# An antibody Fv against a bacterial plasmid stabilization protein

The starting design lies across a target helix that carries Glu, Trp and Tyr side chains, with its heavy chain reaching toward a basic loop. Every structure and every effect on binding here comes from a model's assessment of the interface, not from measurement.

The target, a plasmid stabilization protein: MKHIIVHSEAELELWQAVEYYEAKRVGLGLNLEQEVSHALADIQEAPDRWPKRSYGTICRLLRRFPYAIYYLEVQDVTWVVAVAHTSRRPYYWRNRMKSNI

The starting heavy and light chains: VH: EVKLEESGGGLVQPGGSMKLSCVASRFDIEDYAMNWVRQSPEKGLEWVAQIRQAHPSPATHYAESVKGRFTISRDDSKSSVYLQMNNLRAEDTGIYYCTGNSLRNWGQGTLVTVSA VL: DIVMTQAAPSVPVTPGESVSISCRSSKSLLGFLNIYGLYWFLQRPGQSPQLLIYRASDRASGVPDRFSGSGSGTAFTLRISRVEAEDVGVYYCMQIKRLPRTFGAGTKLELK

The predicted pose of the binder on its target:
């Protein structure tokens, strides 16, 4: 399986999303965490299964939450660049794609 | 490079009000949560408030010690974050920092002194 | 609230020596993919806090490799090898796993 590396900004997006849902109802943030974990496992099994997007990224939309995981496949690494709410401005994370990750 | 500048601090009496501002340059704050963190000799660093990015919702969160007295807000068209502080107490004295989402960028701080 | 404890309020050190600074949390900081929500900051005299370490062990951009972080669960360590004069200041740990964000009380690094 490929190693997963999460961009520091994507990590913070995940923490904030979990906090948001946990504040709405105890345990809802856990449900989001579990769905993200399952989505990442699916990506590790079949990284090319989901739609390609701009900047060389692949987008995996979550089923039960309005979030998408944006990632790249580089040799033996899956780089998660964003955990983006679907109403956010498209490609707001594009500057994370610069050479000095 | 990203620059955050806090302003609006000063001397105020207990029970008074004050509004802090934080202006970001070379950084589109619209896409990021923003925080206020304060520092005093007695309590060290203390997270005060957070406001999330406007989409999907600019939800706000507060430390228990300031809840009901402080209000964080944002004006993304001015690249600014604000902290309205009401009913100030001596224990609110400290240096107030504005920080970005990743906690990599901190302003220089603005001093708030609450003293009779 | 997650309580962050830095047991040592200060640590004296001779330039060139190595030092370790400890931080404990009242609850596990383990997150997704074994990523820990634990940050380390340095505040030099008269300056704002500067991020040194995120995710317990990842150095922030521009931070020298003589700084390293380690730990898991509830116990974390910042190690500074070959301490230099500019390393003087107060070191804080902070957790980002839960709101409210909470900091340790700080550990002051002092030259002997």
């Amino acid at each position: 399986m490929k190693h997963i590396i999460v961009h520091s900004e994507a990590e913070l997006e995940l923490w904030q999303a979990v906090e948001y849902y946990e504040a709405k109802r105890v345990g809802l943030g856990l449900n989001l965490e579990q769905e993200v974990s399952h989505a990442l496992a699916d990506i590790q099994e079949a990284p090319d299964r989901w739609p390609k997007r701009s900047y060389g990224t692949i987008c995996r939309l979550l089923r039960r939450f309005p979030y998408a995981i944006y990632y790249l496949e580089v040799q033996d690494v899956t780089w998660v660049v964003a955990v983006a709410h679907t109403s956010r401005r498209p490609y707001y994370w594009r500057n994370r794609m610069k050479s000095n990750i | 490079e990203v620059k955050l500048e806090e302003s609006g601090g000063g001397l105020v009496q207990p029970g008074g009000s004050m509004k802090l501002s934080c202006v970001a340059s070379r950084f589109d704050i619209e896409d990021y949560a923003m925080n206020w963190v304060r520092q005093s000799p007695e309590k060290g660093l203390e997270w005060v408030a957070q406001i999330r990015q406007a989409h999907p919702s600019p939800a706000t969160h507060y430390a228990e010690s300031v809840k009901g007295r402080f209000t964080i807000s944002r004006d993304d068209s001015k690249s600014s974050v604000y902290l309205q502080m009401n009913n100030l107490r001596a224990e609110d004295t400290g240096i107030y920092y504005c920080t970005g989402n990743s906690l990599r960028n901190w302003g220089q701080g603005t001093l708030v002194t609450v003293s009779a | 609230d997650i309580v962050m404890t830095q047991a040592a309020p200060s640590v004296p050190v001779t330039p060139g020596e190595s030092v370790s600074i400890s931080c404990r949390s009242s609850k596990s900081l383990l997150g997704f993919l074994n990523i820990y929500g634990l940050y380390w900051f340095l505040q030099r005299p008269g300056q704002s806090p500067q991020l040194l370490i995120y995710r317990a062990s990842d150095r922030a951009s521009g931070v020298p490799d003589r700084f390293s972080g380690s730990g898991s669960g509830t116990a974390f360590t910042l190690r500074i090898s070959r301490v230099e004069a500019e390393d003087v200041g107060v070191y804080y740990c902070m957790q980002i796993k839960r709101l409210p964000r909470t900091f340790g009380a700080g550990t002051k690094l002092e030259l002997k």

Numbering is sequential along each chain. Heavy Asp28, Glu30 and Asp31 form salt bridges with the target's Arg89, and Asp31 also with Arg88. Light-chain residues cover the target's Glu11, Trp15 and Glu19. Each candidate is made from the running best and compared with it.

## The helix and its flanks

Q: Heavy Pro56 rests on the target's His85, and light Ile35 on Val6 and Glu11. Do heavy P56Q and light I35R help or hurt predicted binding?

A: They hurt. The candidate has no reliable pose, so its contacts cannot explain why.

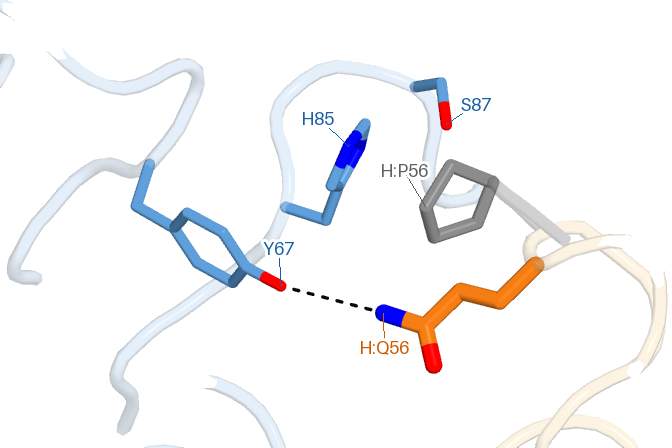
Heavy P56Q near target Tyr67, His85 and Ser87, with the old side chain gray, the new one orange and the target's residues blue. The close-ups each come from a single predicted structure, whose polar contacts are dashed; the discussion ignores those that don't recur across predictions.

Q: Light Gly31 grazes the target's Trp15, and light Lys97 lies against it. Do light G31R and K97R make a better predicted binder?

A: Yes, and this becomes the running best. Both arginines pack on Trp15, though light Ile96 leaves it, and Arg31 forms a salt bridge with Glu11. Arginine plausibly suits an aromatic ring beside an acid, but neither swap is tested alone.

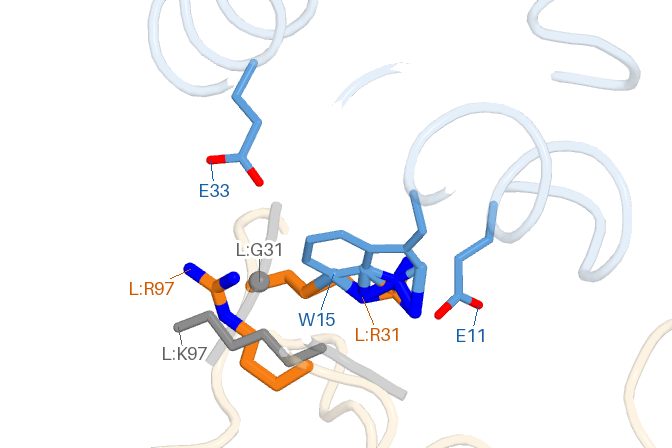
Light G31R and K97R with target Glu11, Trp15 and Glu33.

Q: Heavy Arg52 now packs on the target's Tyr20 and hydrogen-bonds to Tyr67. Is heavy R52L worth pursuing?

A: Yes, it is predicted to bind better, and it is kept. Leucine gives up the hydrogen bond but packs on Gln16 and Tyr20, while heavy His55 gains contact with His85 and Ser87. Compact, nonpolar packing seems to serve this spot better than a long charged chain.

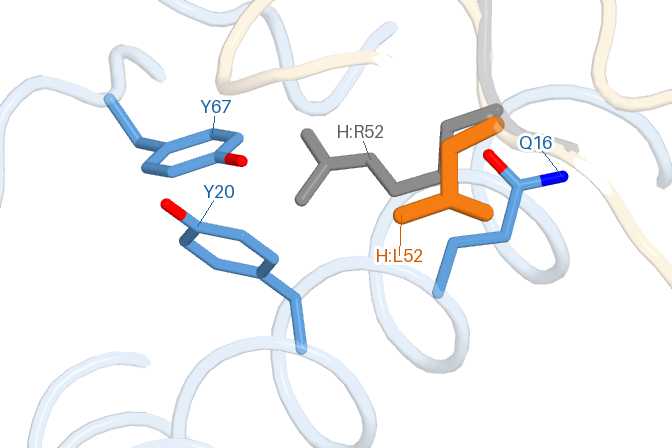
Heavy R52L with target Gln16, Tyr20 and Tyr67.

Q: Heavy Ser102 skims the target's Glu9 and Leu12, and light Arg101 forms a salt bridge with Glu19. What do heavy S102P and light R101Y do to predicted binding?

A: They hurt it, so both are dropped. Pro102 packs on Leu12 and Tyr101 hydrogen-bonds to Glu19, but that salt bridge goes, as do those from heavy Asp28 to Arg89 and heavy Arg104 to Glu9. Lost charge pairing may be the cost.

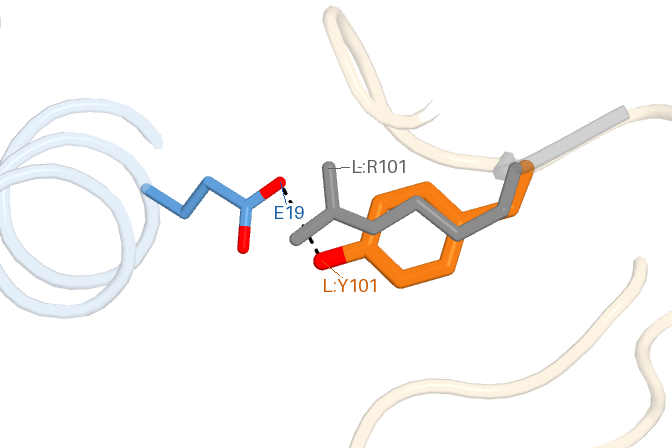
Light R101Y with target Glu19.

Q: Heavy Ser57 touches the target's Tyr20, light Ile35 touches Glu11, and light Arg98 just reaches Glu19. Do heavy S57G, light I35L and light R98H improve the binder?

A: Yes, by prediction, and all three carry forward. Leu35 still meets Glu11, Gly57 hardly touches Tyr20, His98 has no lasting contact, and heavy Arg104 loses its salt bridge. These contacts do not explain the gain.

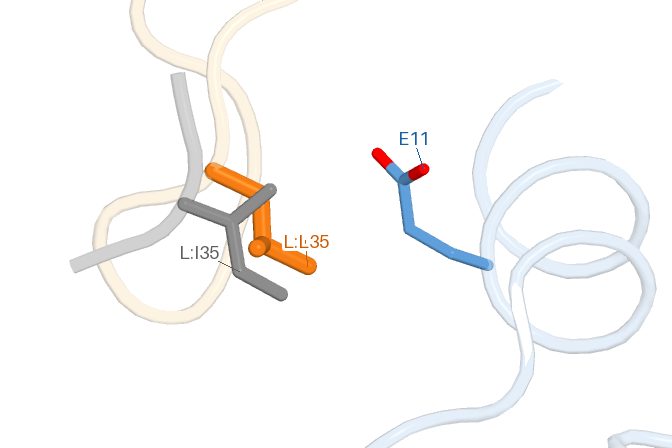
Light I35L with target Glu11.

Q: Light Leu35 packs on the target's Glu11, and light Leu99 on Glu19. Is a candidate with light L35Y and L99F worth pursuing?

A: Yes, its modelled binding is better, making it the running best. Tyr35 packs on Val6 and Glu11 and hydrogen-bonds to Val6's backbone, while Phe99 stays on Glu19. Heavy Ser102 and Arg104 also engage Glu9. Tyrosine's ring and hydroxyl offer a likely explanation, though the swaps arrive together.

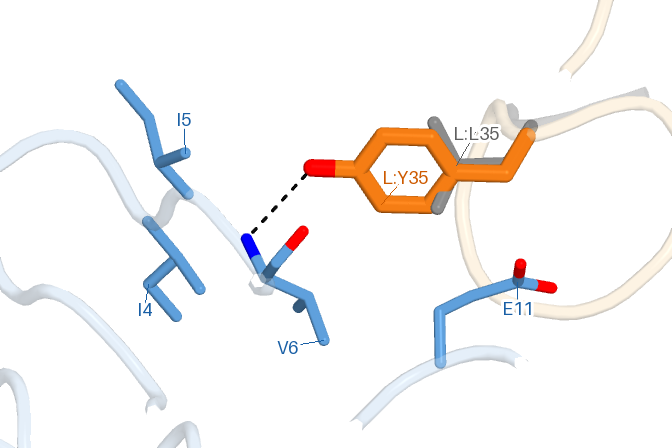
Light L35Y with target Ile4, Ile5, Val6 and Glu11.

## Around the CDR-L1 and CDR-H2 loops

Q: Heavy Gln53 hydrogen-bonds to the target's Gln16, and light Phe32 nestles among Leu14, Glu33, Val36, Ser37 and Leu40. Do heavy Q53P and light F32L help or hurt?

A: They hurt predicted binding badly and are discarded. Pro53 only packs on Gln16, and Leu32 misses Leu14 and Leu40. Light Tyr35 and Arg55 also lose their bonds to Val6's backbone. Proline may distort its loop, but either swap could be responsible.

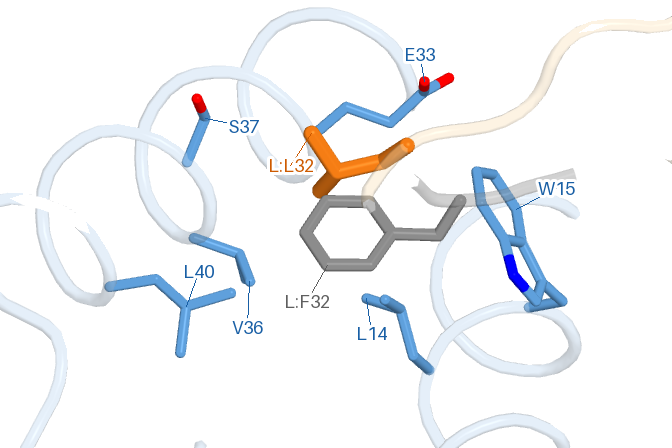
Light F32L with target Leu14, Glu33, Val36, Ser37 and Leu40.

Q: Heavy Glu30 pairs with the target's Arg89, heavy Pro56 now rests on Tyr20, and heavy Gly57 brushes that ring. Do heavy E30D, P56V and G57I make a better binder?

A: No, the prediction is a worse one. The shorter Asp30 loses Arg89. Val56 meets His85 and Arg88, and Ile57 meets Ala17 and Tyr20, but heavy Leu52 leaves Tyr20 and heavy His55 leaves His85 and Ser87. The new side chains may be displacing useful neighbours.

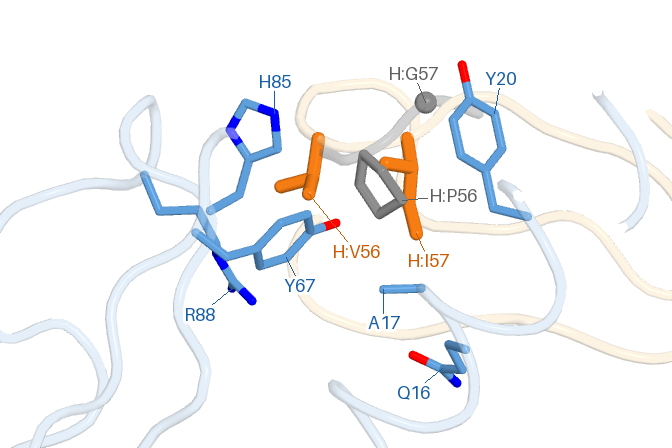
Heavy P56V and G57I with target Ala17, Tyr20, His85 and Arg88.

Q: Light Leu33 sits loosely by the target's Ile4, Val6 and Leu40. Is light L33Y worth pursuing?

A: Not for binding, which is predicted to stay about the same, so leucine remains. The ring packs on Ile4, but extra bulk here apparently adds little.

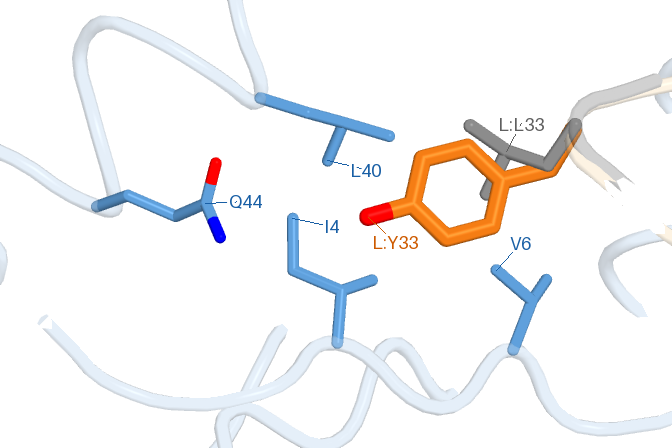
Light L33Y with target Ile4, Val6, Leu40 and Gln44.

Q: Heavy Gly57 is only just in touch with the target's Tyr20, as light Leu33 is with Ile4, Val6 and Leu40. Do heavy G57R and light L33A help or hurt?

A: They hurt computed binding greatly. Arg57 still only grazes Tyr20, and Ala33 makes no steady contact. Such small contact changes leave the drop unexplained, though position 57 may prefer a small residue.

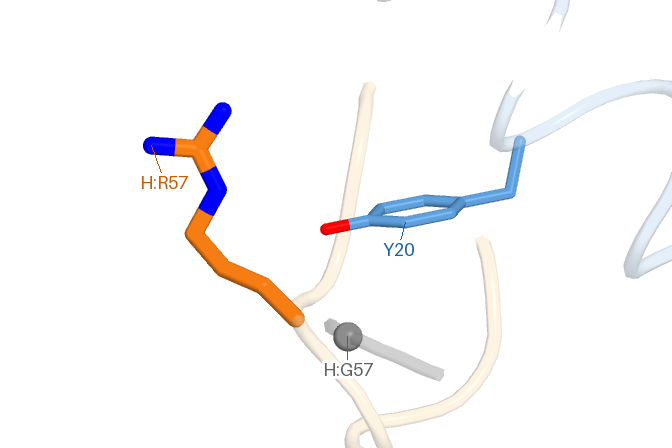
Heavy G57R with target Tyr20.

Q: Heavy Tyr32 skims the target's Glu9, light Phe32 spans the patch from Leu14 to Leu40, and light Tyr54 rests on Ser8. Do heavy Y32I, light F32S and light Y54E make a better binder?

A: No, the prediction is much the same, and the running best stands. Ile32 brushes Arg88, Ser32 keeps Leu14 and hydrogen-bonds to Glu33, and Glu54 hydrogen-bonds to Ser8. New polar bonds may offset lost packing. Light Phe32 thus looks replaceable, which casts more suspicion on heavy Q53P earlier.

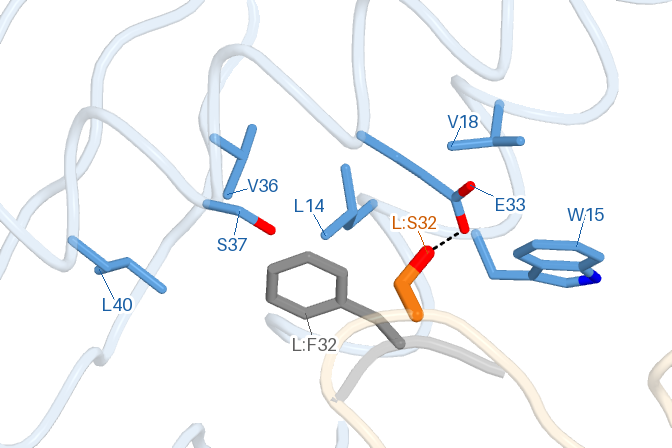
Light F32S with target Leu14, Glu33, Val36, Ser37 and Leu40.

## The basic loop and the Val6 strand

Q: Heavy Asp31 forms salt bridges with the target's Arg88 and Arg89, plus a backbone hydrogen bond to Arg88. Heavy Leu52 packs on Gln16 and Tyr20. Are heavy D31H and L52V worth pursuing?

A: No, predicted binding is far worse, and no dependable pose emerges. Removing an acid from between two arginines is a plausible cause, as is valine's shorter reach.

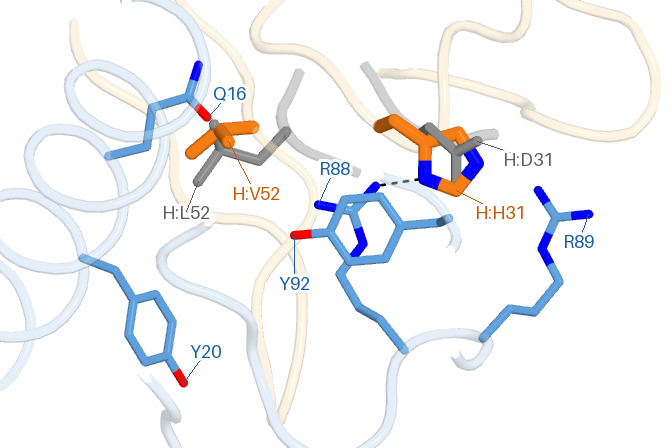
Heavy D31H and L52V with target Gln16, Tyr20, Arg88 and Arg89.

Q: Heavy Tyr32 lightly touches the target's Glu9, while light Tyr35 packs on Val6 and Glu11 and bonds to Val6's backbone. Do heavy Y32L and light Y35W help or hurt?

A: They hurt sharply in the model. Leu32 has no stable contact, and Trp35 keeps the packing without the hydrogen bond. Since a candidate with heavy Ile32 holds level, the bulkier tryptophan is the likelier cause.

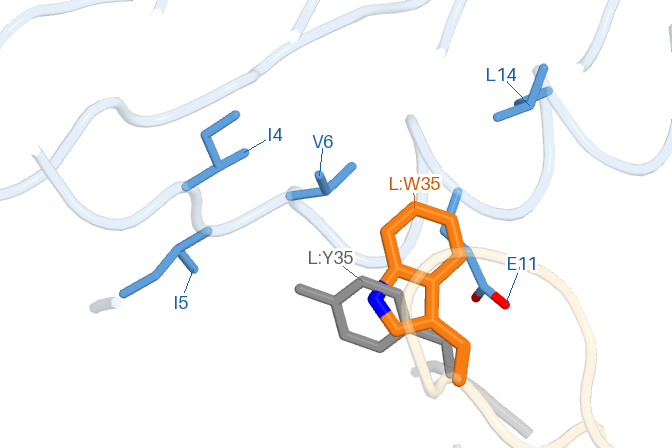
Light Y35W with target Ile4, Val6, Glu11 and Leu14.

Q: Heavy Asp28 now barely reaches the target's Arg89, and light Tyr35 holds Val6 and Glu11. Do heavy D28H and light Y35D make a better binder?

A: No, a much worse one is predicted. His28 makes no regular contact, while Asp35 loses Val6 and puts a negative charge beside Glu11. Repulsion probably contributes, although that swap is not isolated.

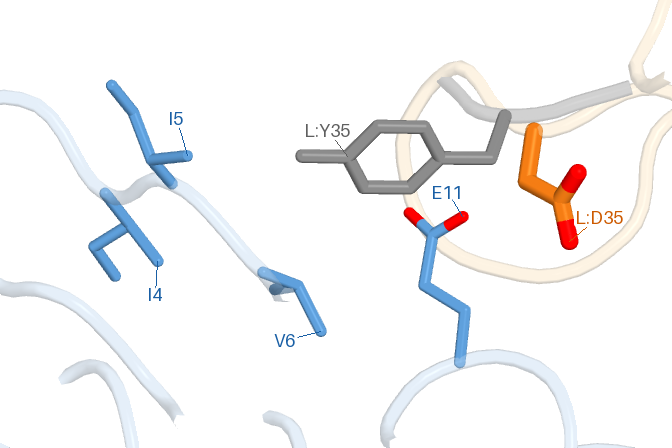
Light Y35D with target Ile4, Ile5, Val6 and Glu11.

Q: Heavy His55 lies against the target's His85, Ser87 and Arg88, and light Phe99 against Glu19. Are heavy H55P and light F99L worth pursuing?

A: Not for binding; the prediction barely moves, and neither is kept. Both new residues retain the old partners, suggesting that these sites need packing more than a particular ring. This also hints that Tyr35 drives the earlier gain it shares with Phe99.

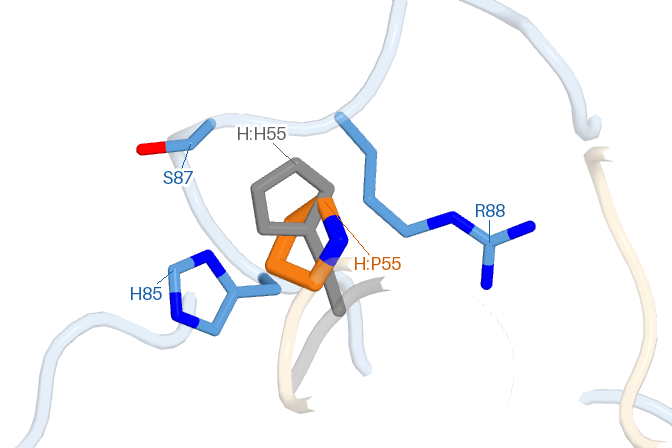
Heavy H55P with target His85, Ser87 and Arg88.

## The whole interface

The best design carries heavy R52L and S57G with light G31R, I35Y, K97R, R98H and L99F. Its modelled interface is confident, and its predicted binding is far better than the start's.

Its sequences: VH: EVKLEESGGGLVQPGGSMKLSCVASRFDIEDYAMNWVRQSPEKGLEWVAQILQAHPGPATHYAESVKGRFTISRDDSKSSVYLQMNNLRAEDTGIYYCTGNSLRNWGQGTLVTVSA VL: DIVMTQAAPSVPVTPGESVSISCRSSKSLLRFLNYYGLYWFLQRPGQSPQLLIYRASDRASGVPDRFSGSGSGTAFTLRISRVEAEDVGVYYCMQIRHFPRTFGAGTKLELK

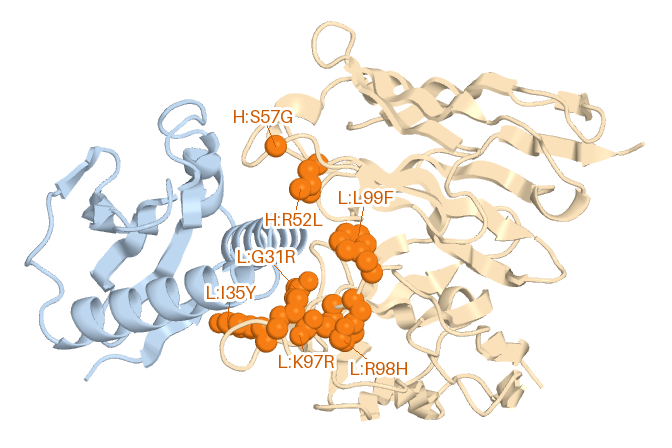
The final complex, with the target pale blue, the binder pale orange and side chains that differ from the start as orange spheres.

The predictions favor matching charges at both ends of this site. Heavy Glu30 and Asp31 face the target's basic loop at Arg88 and Arg89. Arginines at heavy 104 and light 31, 55 and 101 meet the acids Glu9, Glu11 and Glu19, with light Arg31 and Arg97 covering Trp15.

They also favor leucine at heavy 52 against Gln16 and Tyr20, the clearest single-swap gain, and tyrosine at light 35 to pack on Val6 and bond to its backbone. Heavy Gln53, Pro56 and a small residue at 57 look worth keeping, while heavy 55 and light 99 seem more forgiving.

The swaps to avoid come from mixed candidates, so the evidence is weaker: charge or tryptophan at light 35, proline at heavy 53, bulk at heavy 57, alanine at light 33, and changes that break the salt bridges to Glu19 or the basic loop.